Case Study: A Two-Helix Minibinder on an Arginine-Rich Face of a PsbP-Domain Protein

The target is a PsbP C-terminal domain-containing protein from a Rhodospirillaceae bacterium, and the binder is a minibinder of 94 residues.

Target sequence: MKTFCQHVSGAVRSGVVCIMAFLYAYSAFAGTDEHKTGTHSPPEGRNAPSVPTLDAVFARSGFGYSIRYPVVWTMERGQGYAVVFGGKQGTEDAFVTVSLDNRLSPRPGEPERGAAALAARYAQEIRARGTGSQVEPPVPFLYKKDGVLLEGRQMVATFDGKTERMQQWAIFVPRRSGTVVHVWIFSASVADFNAALPVARAMLDSWRIAGTD

Starting binder sequence: MSKEKLLDEIDDLSFAIPQVSRMIELYNIVKNAKTKEERESYFKWFEDTLKDFKEHIKGAKKDSKENKELHKVFDAMEKEMKKRYKELKKLVSQ

The structures and the effects on binding described here are all computed, plausible estimates from a prediction model rather than laboratory measurements.

The site on the target combined three kinds of surface. Arginines R60, R77, R103, R107, R113, R175 and R176 made it strongly basic. F63, Y81, L104, P108 and V180 offered greasy patches. The loop from S177 to T179 and the stretch around S61 and G62 exposed backbone that could form hydrogen bonds. Two binder helices covered this surface. In helix 1, D8 and D11 paired with target arginines, F15 lay against Y81, N102 and V180, and R22 and E25 reached the S105–P108 loop. In helix 2, W45 covered R107, P108 and R113, D52 bonded to T179, and D63 bonded to the S61–G62 backbone.

Each mutant below was built from the best design so far and compared with it.

1. The first mutant carried E55G, in the middle of helix 2. Applied to this binder, E55G was predicted to be strongly detrimental to binding the target. E55 had made only faint contact with the target's G211 and T212, and G55 came no closer than a light touch on G62. The larger changes lay elsewhere: the binder's Q19 lost L104, R22 lost its hydrogen bond to the P106 backbone, and D52 lost V180. Glycine is the most flexible residue, so a loosened helix may explain the damage. The best design so far was unchanged.

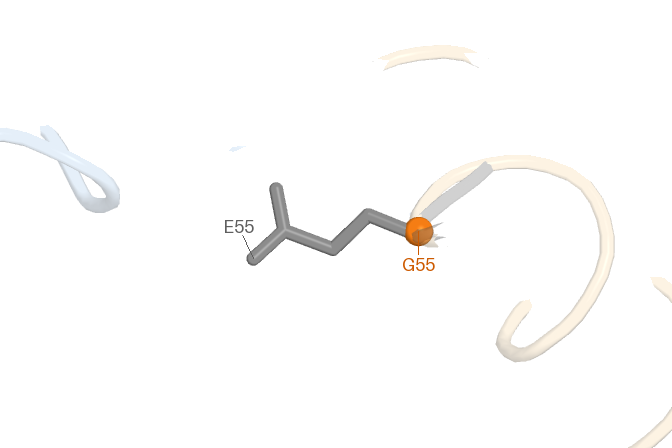
Close-up of E55G with the old side chain in gray and the new one in orange; no target residue, which would be blue, lies close enough to be drawn. Dashes in these pictures mark polar contacts in a single prediction; the text counts only contacts that most of the models share.

2. The second mutant combined E25S in helix 1 with D63E near the end of helix 2. Per the model, binding after E25S + D63E moved sharply downward relative to the best design so far. E25 had formed a salt bridge with the target's R107 and lain against P108, while D63 had hydrogen-bonded to S61 and to the backbone of S61 and G62. The mutant gave no reliable placement on the target, so its new contacts cannot be read. Serine cannot replace the charge of E25, a likely handicap, but the two substitutions were not separated. The mutant was dropped.

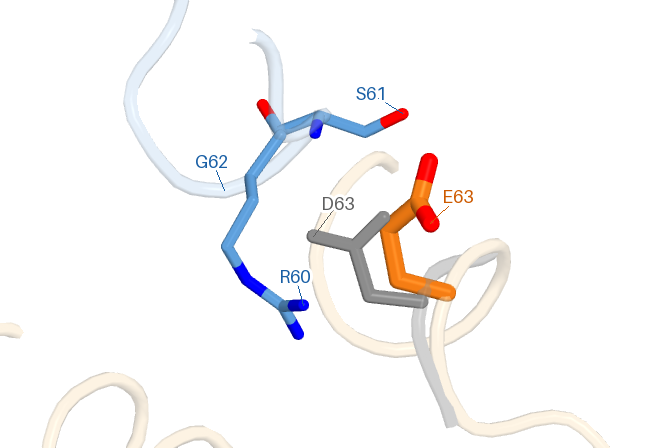
Close-up of D63E, with target residues R60, S61 and G62.

3. The third mutant carried F15Q, at the center of the helix 1 contact surface. The predicted verdict on F15Q was strongly reduced binding. F15 had packed against Y81, N102 and V180 of the target; Q15 kept only Y81. Some contacts appeared nearby, including hydrogen bonds from the binder's W45 and T49 to T179, but D12 lost its hydrogen bond to Y81 and R22 lost its packing on R107. A plausible reason is that a polar amide is a poor substitute for an aromatic ring on a largely greasy patch. F15 was retained.

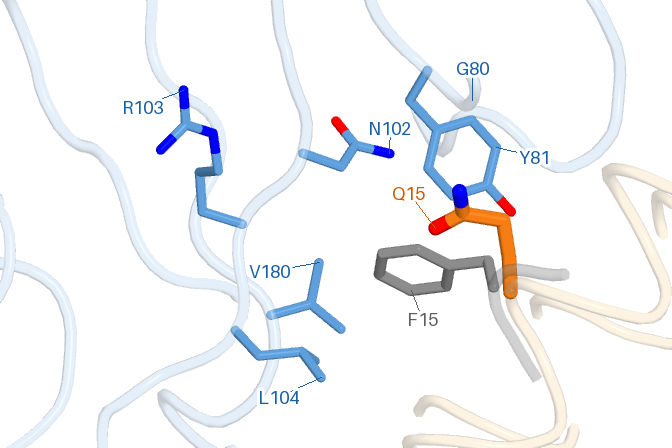
Close-up of F15Q, with target residues G80, Y81, N102, R103, L104 and V180.

4. The fourth mutant paired D8E with F15I, both in helix 1. Applied to this binder, D8E + F15I was predicted to be strongly detrimental to binding the target. D8 had formed salt bridges with R60 and R77, and F15 had filled the patch around Y81. With both changed, the model found no dependable placement. Isoleucine is greasy but lacks an aromatic ring, and glutamate keeps the charge on a longer side chain; either difference could have mattered, and the pair does not show which. Neither substitution was kept.

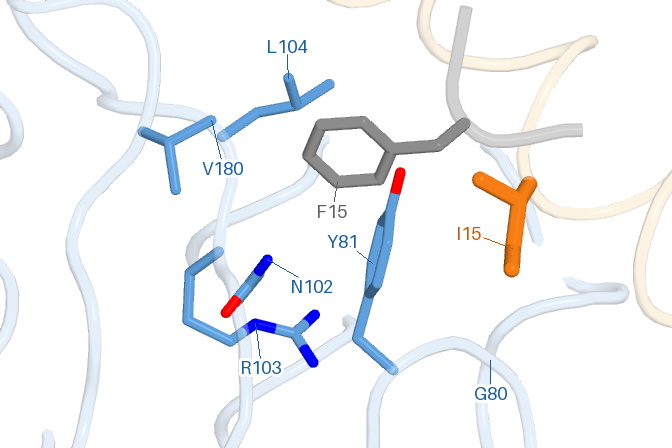
Close-up of F15I, with target residues G80, Y81, N102, R103, L104 and V180.

5. The fifth mutant carried K62Y, toward the end of helix 2. Per the model, binding after K62Y moved far downward relative to the best design so far. K62 had rested against the target's S61, and Y62 kept only a slight contact with it. Tyrosine is bulky and rigid where lysine is slender and flexible, so it may have fitted poorly here, though one weakened contact hardly accounts for so large a drop. K62 stayed.

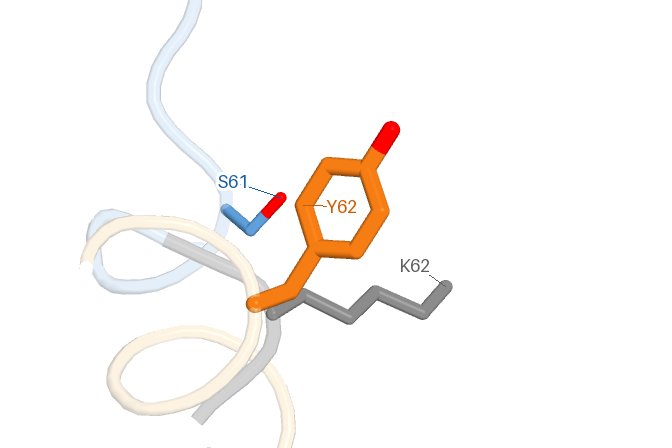
Close-up of K62Y, with target residue S61.

6. The sixth mutant combined K51E and E55D, both in helix 2. The predicted verdict on K51E + E55D was improved binding. K51 had no steady contact with the target, and E51 gained a faint one with S177. E55 had only grazed G211 and T212, whereas D55 formed a salt bridge with R175. Elsewhere, the binder's D12 gained a salt bridge with R60, and H56 packed against G62. Acidic side chains suit a basic surface, which probably helped, but the two substitutions were never tested apart. Both were carried forward in the new best design so far.

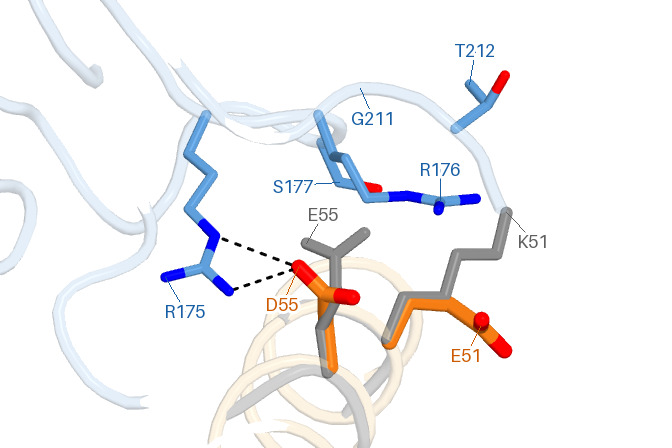
Close-up of K51E and E55D, with target residues R175, R176, S177, G211 and T212.

7. The seventh mutant carried K58S, in helix 2. Applied to this binder, K58S was predicted to be neutral for binding the target. K58 had made only a marginal contact with the target's D213, and S58 made no lasting one. Losing so little contact is consistent with the absence of a clear effect, even though lysine and aspartate carry opposite charges. K58 remained in the best design so far.

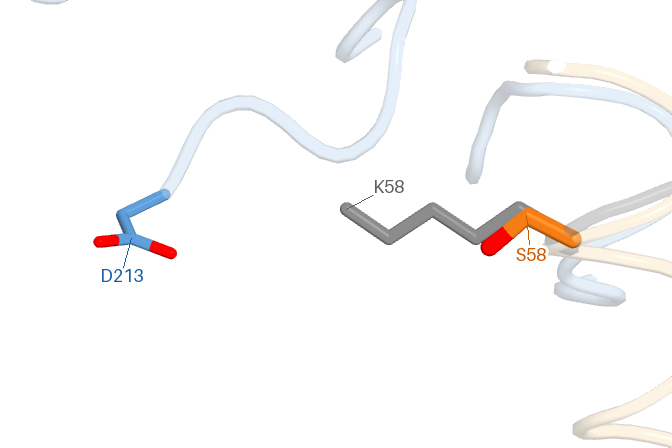
Close-up of K58S, with target residue D213.

8. The eighth mutant carried D11V, in helix 1. Per the model, binding after D11V moved upward relative to the best design so far. D11 had formed a salt bridge with R77 and packed on G80 and Y81. V11 gave up the salt bridge but kept the packing. The binder's F15 gained contact with R103, and D52 gained a hydrogen bond to the V180 backbone, while H56 lost G62 and D63 lost its bond to the S61 side chain. A greasy side chain probably sits more comfortably beside the ring of Y81 than a charged one. D11V was carried forward.

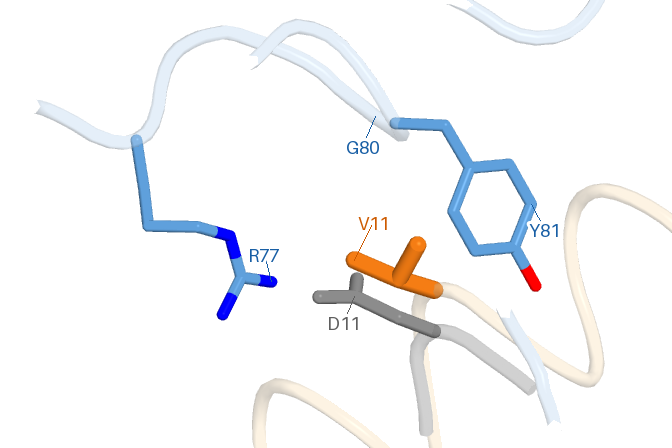
Close-up of D11V, with target residues R77, G80 and Y81.

9. The ninth mutant paired L26A in helix 1 with D52N in helix 2. The predicted verdict on L26A + D52N was strongly reduced binding. L26 had touched P108 only lightly. D52 had done much more, with hydrogen bonds to the T179 side chain and to the backbone of G178, T179 and V180, plus packing on S177 and V180. The mutant had no trustworthy placement. Asparagine is close to aspartate in size but lacks its negative charge, which may matter near so many arginines, although L26A could also have contributed. Both original residues stayed.

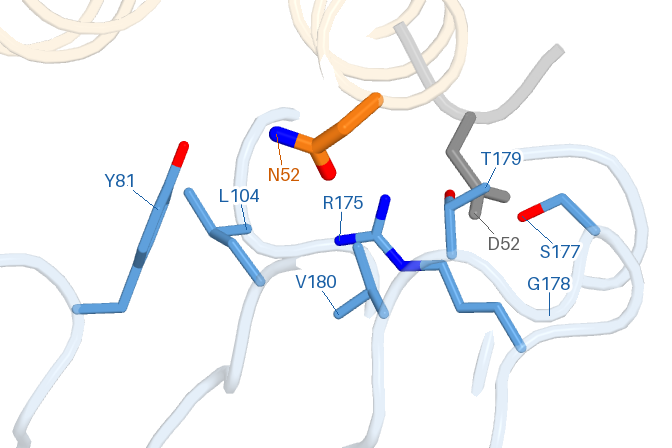
Close-up of D52N, with target residues Y81, L104, R175, S177, G178, T179 and V180.

10. The tenth mutant combined V11D, a return to the original residue, with E25I; both lie in helix 1. Applied to this binder, V11D + E25I was predicted to be strongly detrimental to binding the target. D11 regained its salt bridge with R77 and still packed on G80 and Y81. I25, however, had no steady contact, where E25 had paired with R107 and packed on P108. The binder's R22 also lost its packing on R107 and its hydrogen bond to the P106 backbone. Isoleucine cannot form a salt bridge with arginine, a likely part of the loss, but the pair leaves each share unknown. V11 and E25 were kept.

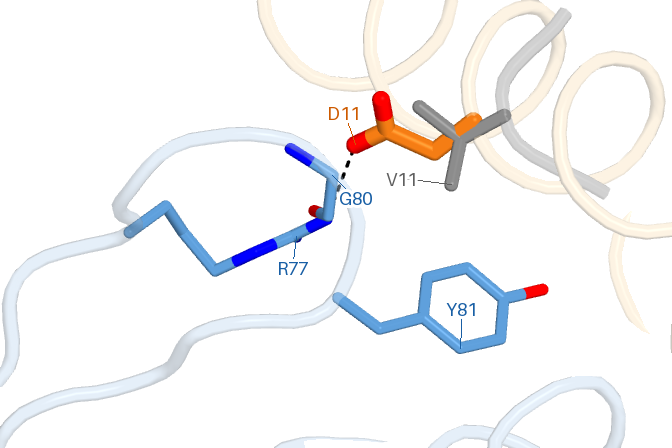
Close-up of V11D, with target residues R77, G80 and Y81.

11. The eleventh mutant carried D12Y, in helix 1. Per the model, binding after D12Y moved upward relative to the best design so far. D12 had formed a salt bridge with R60 and a hydrogen bond to Y81. Y12 instead packed across G62, F63 and Y81. The binder's E4 now paired with R60, and the backbone of G59 hydrogen-bonded to the backbone of G62, while H56 lost its contacts with G62 and Y81. The gain probably reflects an aromatic ring meeting an aromatic patch. D12Y was carried forward.

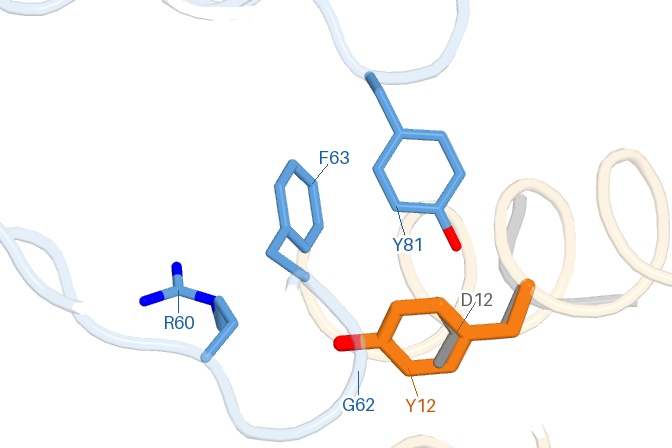
Close-up of D12Y, with target residues R60, G62, F63 and Y81.

12. The twelfth mutant carried D48E, in helix 2. The predicted verdict on D48E was reduced binding. Both D48 and E48 formed a salt bridge with R113 and packed on S177, so the direct contacts do not explain the result. Around them, the binder's D52 lost hydrogen bonds to the backbone of G178 and V180, and R22 lost L104. The longer glutamate may have shifted the neighboring contacts slightly. D48 was kept.

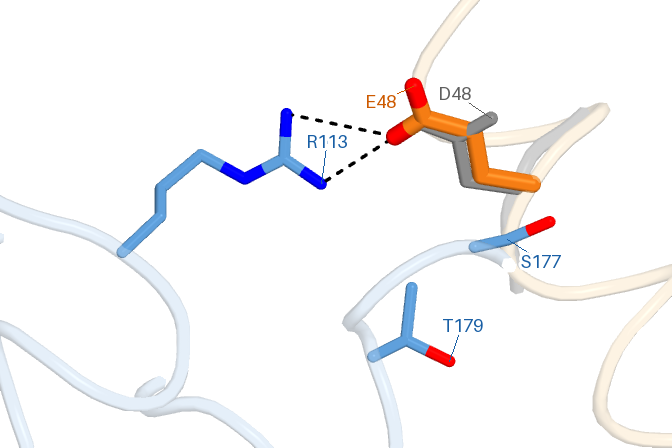
Close-up of D48E, with target residues R113, S177 and T179.

13. The thirteenth mutant joined W45F to D48E, both in helix 2. Applied to this binder, W45F + D48E was predicted to be detrimental to binding the target. W45 had covered R107, P108 and R113; F45 kept P108 and R113, lost R107 and touched T179. E48 again held R113 and S177. Phenylalanine is smaller than tryptophan and covers less surface, but D48E had already been unfavorable alone, so the effect of W45F remains uncertain. Neither was adopted.

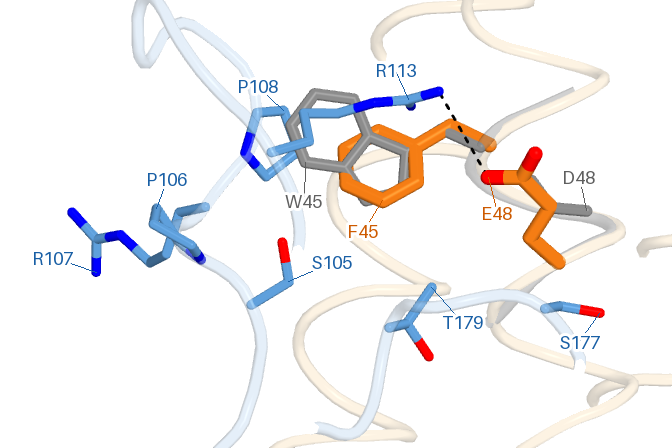
Close-up of W45F and D48E, with target residues S105, P106, R107, P108, R113, S177 and T179.

14. The fourteenth mutant combined Y12R in helix 1 with K62Y in helix 2. Per the model, binding after Y12R + K62Y moved steeply downward relative to the best design so far. Y12 had packed on G62, F63 and Y81; R12 kept only Y81 and sat near R77, which carries the same charge. Y62 lay against R60 instead of S61. The binder also took a different pose. Repulsion between arginines is a reasonable suspicion, but K62Y had already done badly alone. Y12 and K62 stayed.

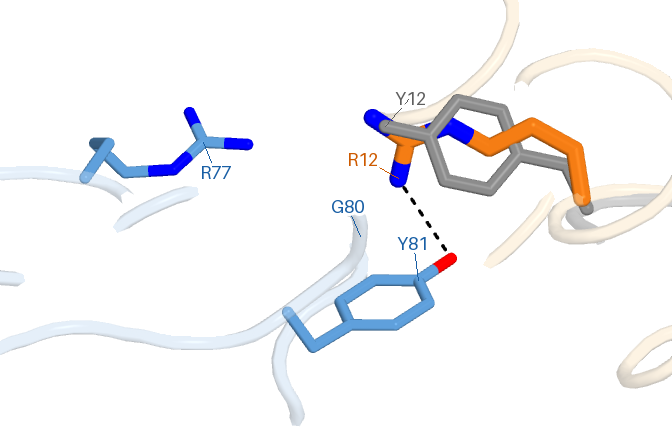
Close-up of Y12R, with target residues R77, G80 and Y81.

15. The fifteenth mutant carried F15Y, in helix 1. The predicted verdict on F15Y was strongly reduced binding. F15 had packed on Y81, N102, R103, L104 and V180; Y15 kept Y81, L104 and V180. The binder's H56 gained a hydrogen bond to Y81, but D52 lost its packing on S177 and R22 lost L104. Tyrosine differs from phenylalanine by one hydroxyl group, so this snug, mostly greasy spot may have little tolerance for added polarity or size. F15 was kept.

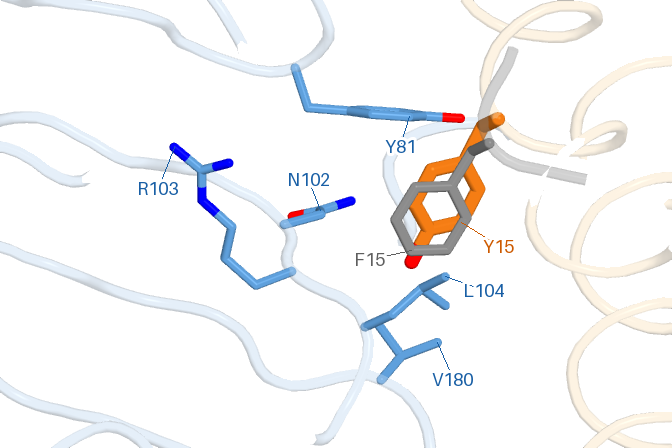
Close-up of F15Y, with target residues Y81, N102, R103, L104 and V180.

The best design overall was therefore the one reached with D12Y. It differs from the starting binder by K51E, E55D, D11V and D12Y, and its predicted binding is far better than the start's.

Final binder sequence: MSKEKLLDEIVYLSFAIPQVSRMIELYNIVKNAKTKEERESYFKWFEDTLEDFKDHIKGAKKDSKENKELHKVFDAMEKEMKKRYKELKKLVSQ

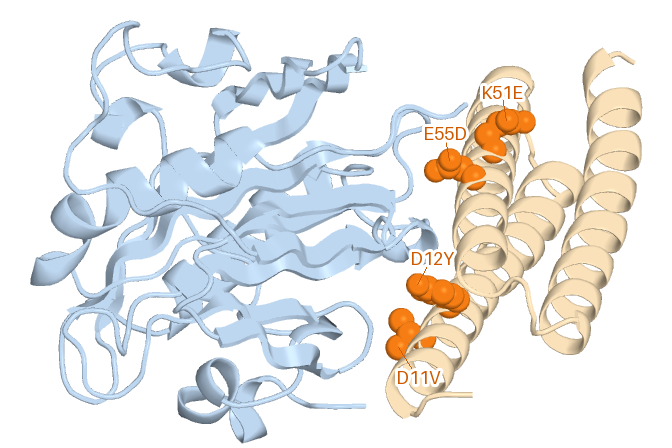
The whole final complex, with the target in pale blue, the binder in pale orange and the side chains that differ from the start as orange spheres.

What this target wants from a binder, as far as the predictions favor anything, is a greasy center framed by acids. Position 15 calls for phenylalanine: glutamine and tyrosine each failed alone, and isoleucine failed alongside D8E. Next to it, the model favors valine at 11 and tyrosine at 12, against G80, Y81, G62 and F63, even at the cost of salt bridges.

Around that center, acids suit the arginines. D8 and E4 face R60, with D8 also reaching R77; E25 faces R107, D48 faces R113 and D55 faces R175. Length matters as well as charge, since D48E lowered predicted binding alone. Replacing E25 accompanied large losses twice, though always with a second substitution. D52 and D63 appear valuable for their hydrogen bonds to target backbone, but their substitutions were also tested only in pairs. W45 covers the R107–R113 region broadly, and its own importance is unresolved.

The predictions advise against glycine at 55, tyrosine at 62 and polar replacements at 15. They also give reason for caution about placing a positive charge at 12, near R77. Position 58, at the margin, appears free to vary, at least to serine.